The target is the phosphocarrier protein HPr from the Terrabacteria group. The binding site spans one face of its C-terminal helix, the neighbouring N-terminal strand and the loop that follows that strand. All structures and binding outcomes here are computed predictions, and none comes from an experiment.

Target sequence: MLSQEVVIRNRSGLHARPAACFVEEAKRFQCDLSIDLEGRKGNCKSVISLLKLGINAGATVRIEAAGCDEEAALSGLIAVLNRLTANEGES

Starting nanobody (VHH): QVQLQESGGGLVQPGGSLRLSCAASGFFFSLYSMSWVRQAPGEGREWVSGIDVLGGYTDYADSVKGRFTIARDNVKNTLYLLMDSLKSDDTAVYYCAKDENLIVVRGEGSRYSWGQGTQVTVSS

Predicted starting complex, target first:
């Protein structure tokens, strides 16, 4: 199991299309992927789960990956977050 | 323990080229954005270039854009800086830096872990 803290920097946070992009990447991996916002946990592979968390720009989240492809999954999700920031700008 | 070892520096004439390498160990290299930062004699540090975890996004200081290329090899845990069209103003110690913010951020606003540096001297 690997975990990483990440600050969400794109203006929209993980809402709407950014949330869909994040979930789409997460679904490419076999490992279990969870995200924690201030003690509340969500499923990185579920758009509804992510939207219920209310992850806004500036939030610090912890992404946890457990499985055979856990390192690749974390790298991929971090790369999506970087692309969202580059596309939308920072808050 | 984070270890960053730069190499490839040296003495070169203006207009010449160099390739810097940075061997990384002690952390999951593929999970961190990486940067090159330089420090000229008697000056503060200047951010040169950054690259994201998978290499899909790169950025450069205006002073080096078009002349320098950053790249990474996540299999070999190695960061590179290809420097072309070198000028005397490029003379500096070049440091490999692990970005603690995990994203590419222009300038010195990020927290870094540093290597020992490699000297690049462009003699006129």

Numbering is sequential along each chain and follows no antibody scheme. Each variant is compared with the parent, the best design up to that point.

## Variant 1: L31M

Problem: What does L31M in the binder's CDR1 do?

Solution: It ranks worse. L31 rests against target helix residues L74 and S75, whereas the methionine variant has no reliable pose. Both side chains are hydrophobic, so leucine's branched shape may matter.

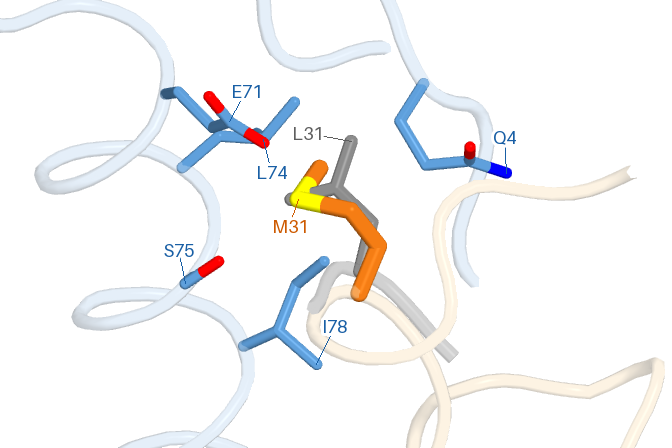
L31M, with the old side chain gray, the new one orange and target residues, including L74 and S75, blue. Throughout, dashed lines are the polar contacts of just the one model drawn; only those that persist from model to model count as bonds in the text.

## Variant 2: L102N

Problem: How does L102N in CDR3 fare?

Solution: Predicted affinity is higher, and this becomes the parent. L102 lies against target Q4, while asparagine only grazes target Q4 and I78. A polar side chain may suit the neighbouring glutamine, though these light contacts do not explain the gain.

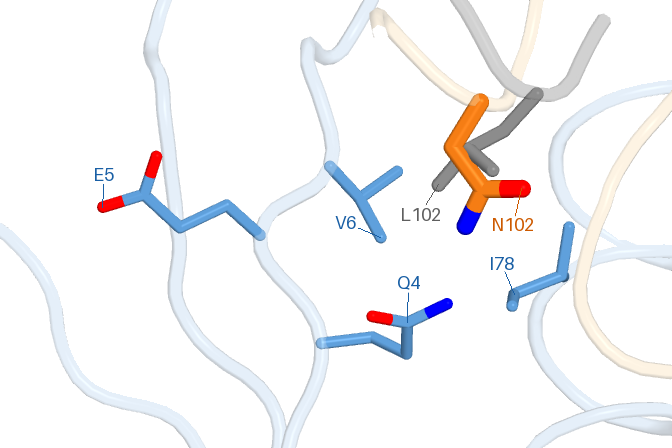
L102N beside target Q4, V6 and I78.

## Variant 3: N102S+I103Q+V104L

Problem: What follows from N102S+I103Q+V104L, all in CDR3?

Solution: The variant ranks better, and all three edits carry forward. Binder S102 hydrogen-bonds to target Q4, which asparagine only brushed. Where I103 leaned on target R9, Q103 lies along target V6 and V7 and hydrogen-bonds to the V7 backbone. L104 reaches R9, whereas V104 had no lasting contact. Polar pairing with the strand plausibly helps, but no single edit can be credited.

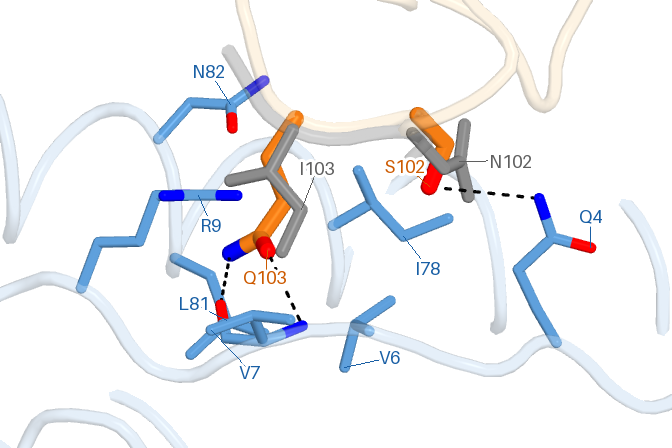
I103Q and N102S with target Q4, V6, V7 and R9.

## Variant 4: L31G+S102R+L104D

Problem: Does L31G+S102R+L104D, spanning CDR1 and CDR3, help or hurt?

Solution: It is expected to hurt greatly. In the parent, L31 meets target L74 and S75, S102 bonds to target Q4, and L104 touches target R9. The variant cannot be placed with confidence. Losing the side chain at 31 is one possible cause, but the new charges may contribute.

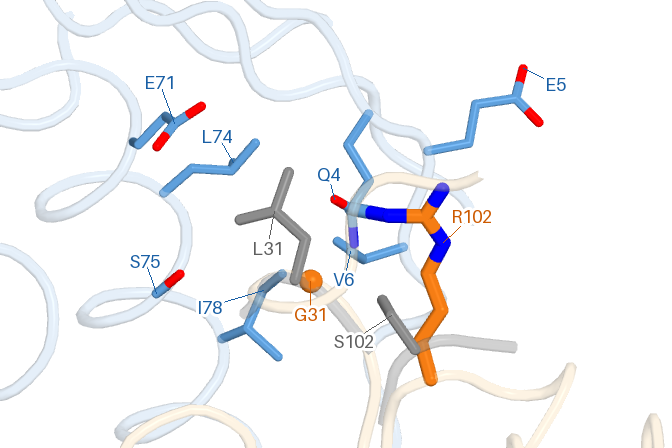
L31G and S102R with target Q4, L74, S75 and I78.

## Variant 5: S30H+Y57M+N101E

Problem: Where does S30H+Y57M+N101E, one edit in each CDR, rank?

Solution: It ranks far worse, with no dependable pose. The parent's S30 hydrogen-bonds to target E71 and S75, its Y57 contacts target A86, and its N101 skims target R9. Histidine may be too large to reproduce serine's bonds, although the edits are not separated.

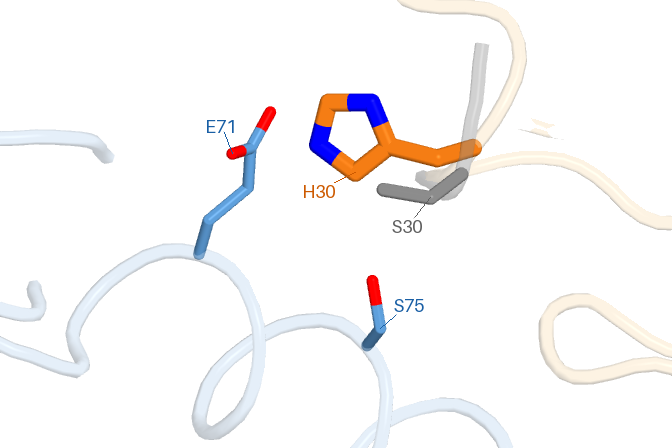
S30H beside target E71 and S75.

## Variant 6: L54D

Problem: What is the effect of L54D in CDR2?

Solution: Predicted affinity is much lower. L54 covers target S75 and A79, a helical turn apart, and with aspartate the binding geometry is uncertain. A carboxylate is costly to remove from water and probably suits this uncharged patch poorly.

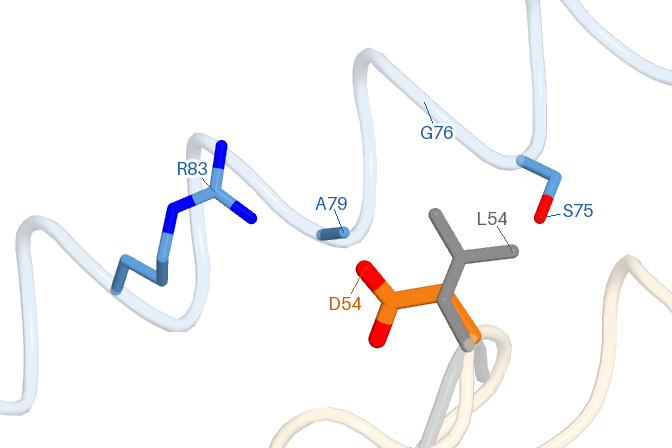
L54D near target S75, G76, A79 and R83.

## Variant 7: Y57I

Problem: How does Y57I in CDR2 compare with the parent?

Solution: It ranks far better and is carried forward. Tyrosine touches target A86, while isoleucine sits against target N82, a turn earlier on the helix. Binder D52 gains a hydrogen bond to N82 and binder L31 gains contact with target E71, although binder L104 leaves target R9. The more compact side chain may let CDR2 settle more closely on the helix.

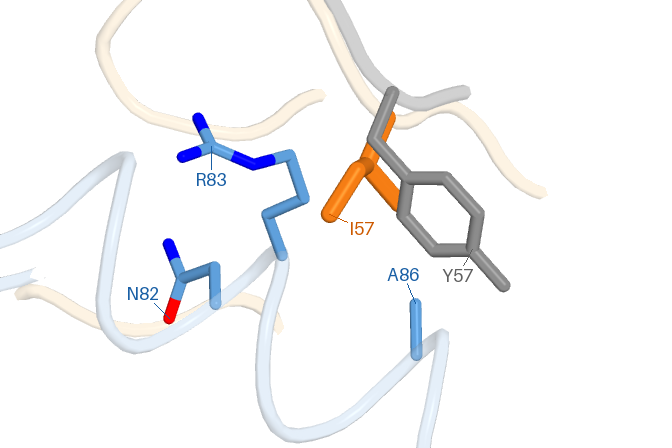
Y57I with target N82, R83 and A86.

## Variant 8: Q103E

Problem: What happens with Q103E in CDR3?

Solution: The edit is computed to be strongly unfavorable. Q103 contacts target V6 and bonds to the backbone of target V7, but glutamate yields no convincing pose. It has nearly the same shape, so the added charge or the loss of the amide's hydrogen-bond donor is the likely cause.

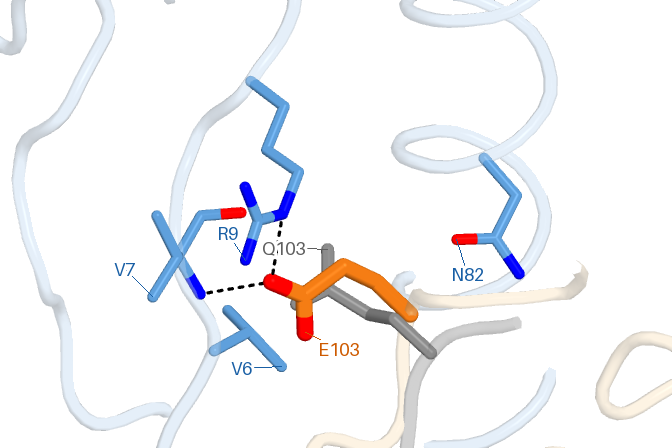
Q103E beside target V6, V7 and R9.

## Variant 9: L54Y

Problem: How does L54Y in CDR2 rank?

Solution: It ranks far worse. Leucine's fit against target S75 and A79 gives way to an uncertain pose. Tyrosine offers plenty of nonpolar surface, but its long, rigid side chain may not fit against this part of the helix.

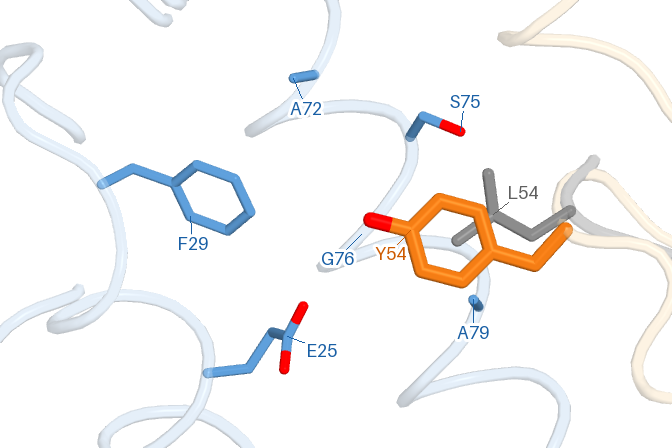
L54Y with target E25, F29, S75 and A79.

## Variant 10: Q103V

Problem: What does Q103V in CDR3 change?

Solution: Predicted affinity is lower. Valine keeps the contact with target V6, but its side chain cannot bond to the target's V7 backbone. Binder L31 also loses its backbone hydrogen bond to target Q4 and its contact with target E71, and binder D52 loses its bond to target N82. Glutamine may therefore help position the whole binder.

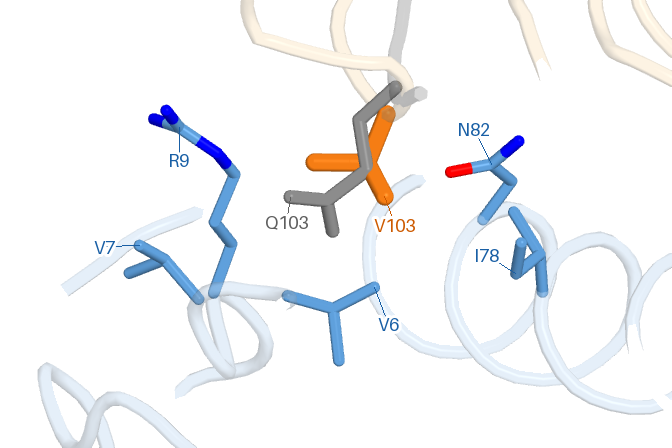
Q103V near target V6, V7 and N82.

## Variant 11: L54S+I57T+S102M

Problem: What comes of L54S+I57T+S102M, in CDR2 and CDR3?

Solution: The combination is expected to hurt considerably. The parent sets L54 against target S75 and A79, I57 against target N82, and S102 against target Q4 and I78. No trustworthy pose emerges for the variant. Reduced hydrophobic contact in CDR2 and extra bulk at 102 could both contribute.

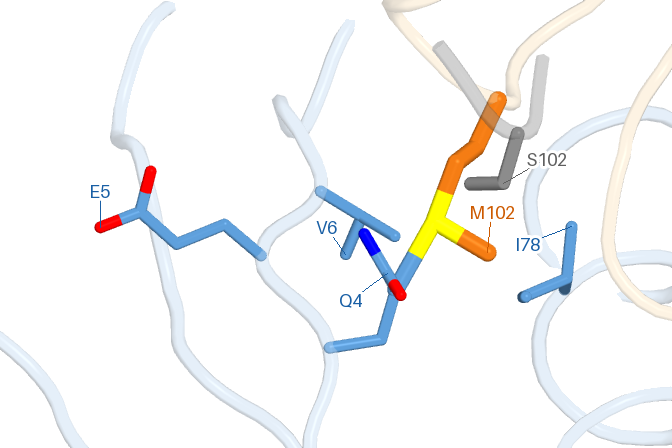
S102M beside target Q4, V6 and I78.

## Variant 12: L54G+S102N+Q103V

Problem: How does L54G+S102N+Q103V, in the same loops, fare?

Solution: It ranks far worse. Binder G54 loses target S75 and hardly reaches A79. N102 only brushes target Q4 and I78, where serine sat closely, and V103 trades target V6 and V7 for R9. The hydrogen bonds from binder L31 to target Q4 and from binder D52 to target N82 also disappear. Q103V alone costs less, suggesting that the other edits add to the loss.

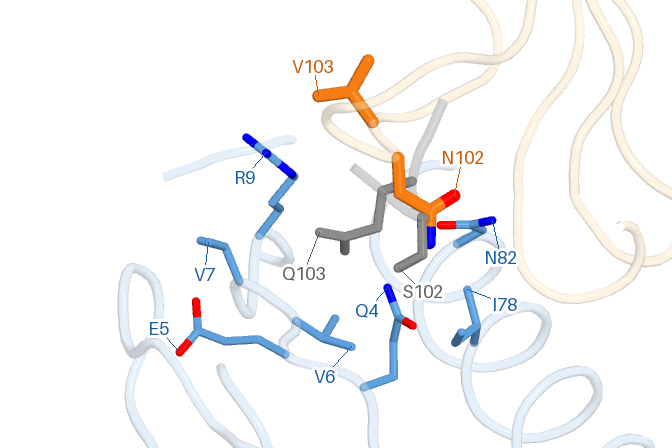
Q103V and S102N with target Q4, V6, V7, R9 and I78.

## Variant 13: S30H+I57D+Q103F

Problem: Is S30H+I57D+Q103F, across all three CDRs, favorable or unfavorable?

Solution: It is computed to be highly unfavorable, and its pose is unresolved. The edits replace the side chains that bond to target E71 and S75, rest on target N82, and bond to the target's V7 backbone, respectively. Either the larger rings or the new charge could be responsible.

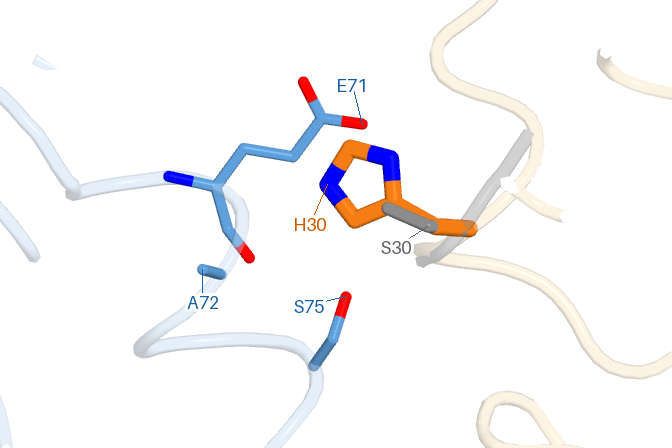
S30H, laid onto the parent's pose, near target E71, A72 and S75.

## Variant 14: L54S

Problem: What does L54S in CDR2 do alone?

Solution: Predicted affinity is far lower. Leucine spans target S75 and A79, whereas serine makes only glancing contact with A79. Together with the aspartate, tyrosine and glycine variants, this suggests a need for a medium-sized hydrophobic side chain.

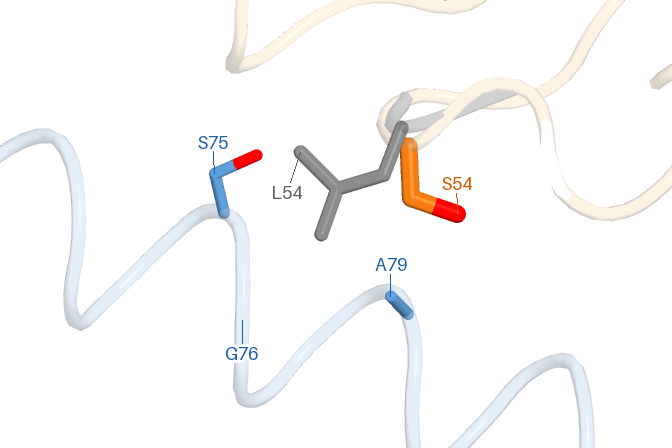
L54S beside target S75, G76 and A79.

## Variant 15: F28K+D52I+S102L

Problem: Where does F28K+D52I+S102L, with an edit in each CDR, stand?

Solution: It ranks much worse and lacks a reliable pose. In the parent, F28 lies against target L2 and E71, D52 bonds to target N82, and S102 fits against target Q4 and I78. Lysine removes the aromatic surface, isoleucine cannot make the side-chain bond, and leucine adds bulk. Their separate effects are unknown.

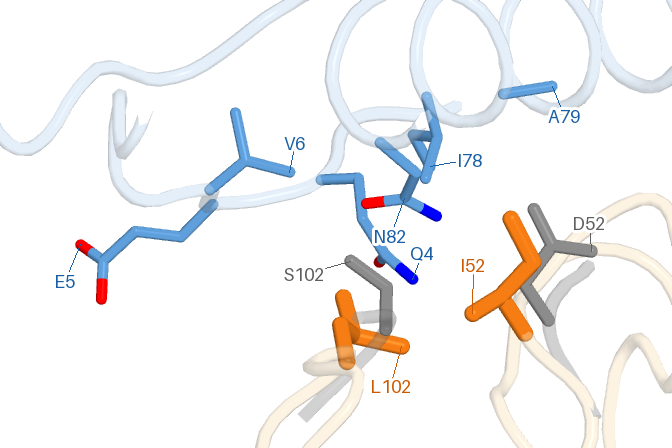
S102L and D52I, laid onto the parent's pose, with target Q4, I78 and N82.

## Variant 16: L31S

Problem: What is the outcome of L31S in CDR1?

Solution: The edit is expected to hurt severely. L31 nestles against target E71, L74 and S75 while its backbone bonds to target Q4, and the serine variant cannot be confidently placed. Serine could in principle keep that backbone bond, so lost side-chain packing is the likelier cause.

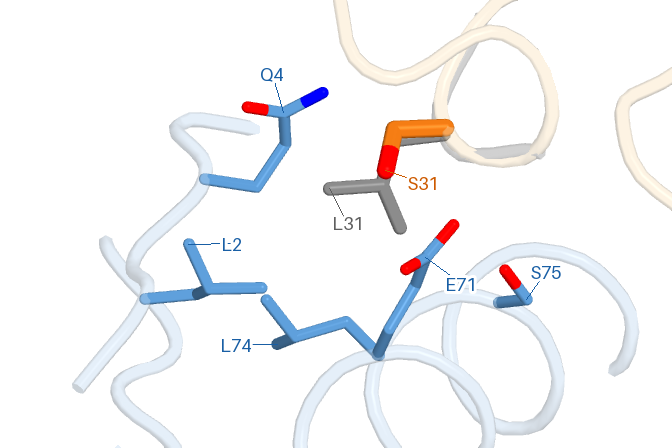
L31S, laid onto the parent's pose, near target Q4, E71, L74 and S75.

## Variant 17: L31N

Problem: How does L31N, at the same position, compare?

Solution: Predicted affinity is much lower, and no dependable pose replaces leucine's fit against target E71, L74 and S75. Asparagine is close to leucine in size but polar. With methionine costing less than either serine or asparagine, hydrophobic character appears to matter most here, followed by shape.

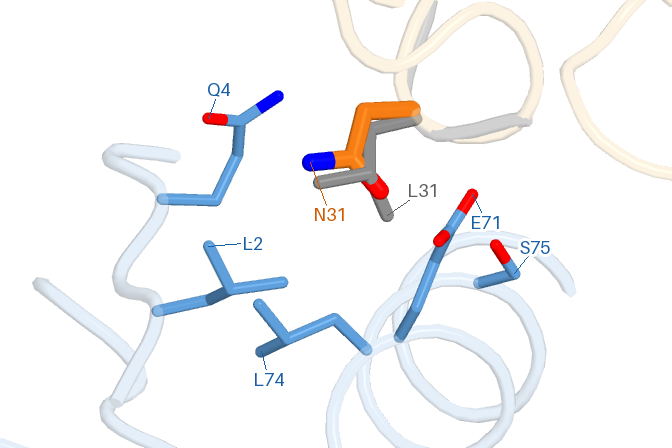
L31N, laid onto the parent's pose, near target Q4, E71, L74 and S75.

## What the predictions favor

The best design overall is variant 7. It carries Y57I+L102S+I103Q+V104L relative to the start, ranks far better than the start, and has a confidently predicted interface.

Final sequence: QVQLQESGGGLVQPGGSLRLSCAASGFFFSLYSMSWVRQAPGEGREWVSGIDVLGGITDYADSVKGRFTIARDNVKNTLYLLMDSLKSDDTAVYYCAKDENSQLVRGEGSRYSWGQGTQVTVSS

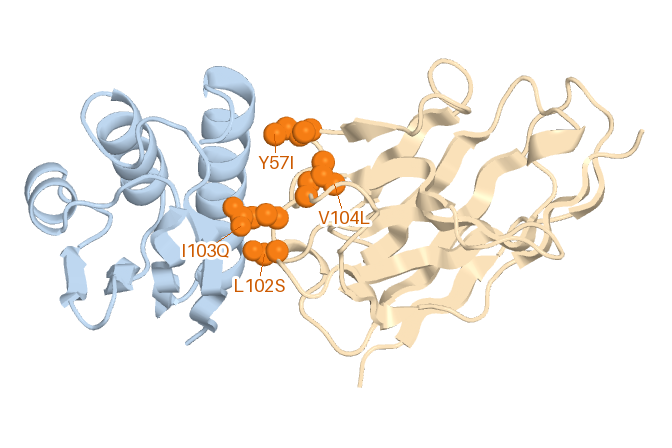
The final complex, with the target pale blue, the binder pale orange and side chains that differ from the start as orange spheres.

Along the target helix, the predictions favor medium-sized aliphatic side chains on the binder: leucine at 31 against target E71, L74 and S75, leucine at 54 against target S75 and A79, and isoleucine at 57 against target N82. Binder F28 and V53 add packing, while S30 and D52 supply hydrogen bonds, though no variant isolates these four positions.

Along the target strand, they favor neutral polar side chains. Glutamine at binder position 103 reaches the target's V7 backbone, and a small polar residue at binder position 102 suits the space beside target Q4 and I78.

The predictions argue against polar replacements at binder position 31, where even methionine falls short, against small, charged or aromatic residues at 54, and against exchanging the amide at 103 for an acid or a hydrophobic group.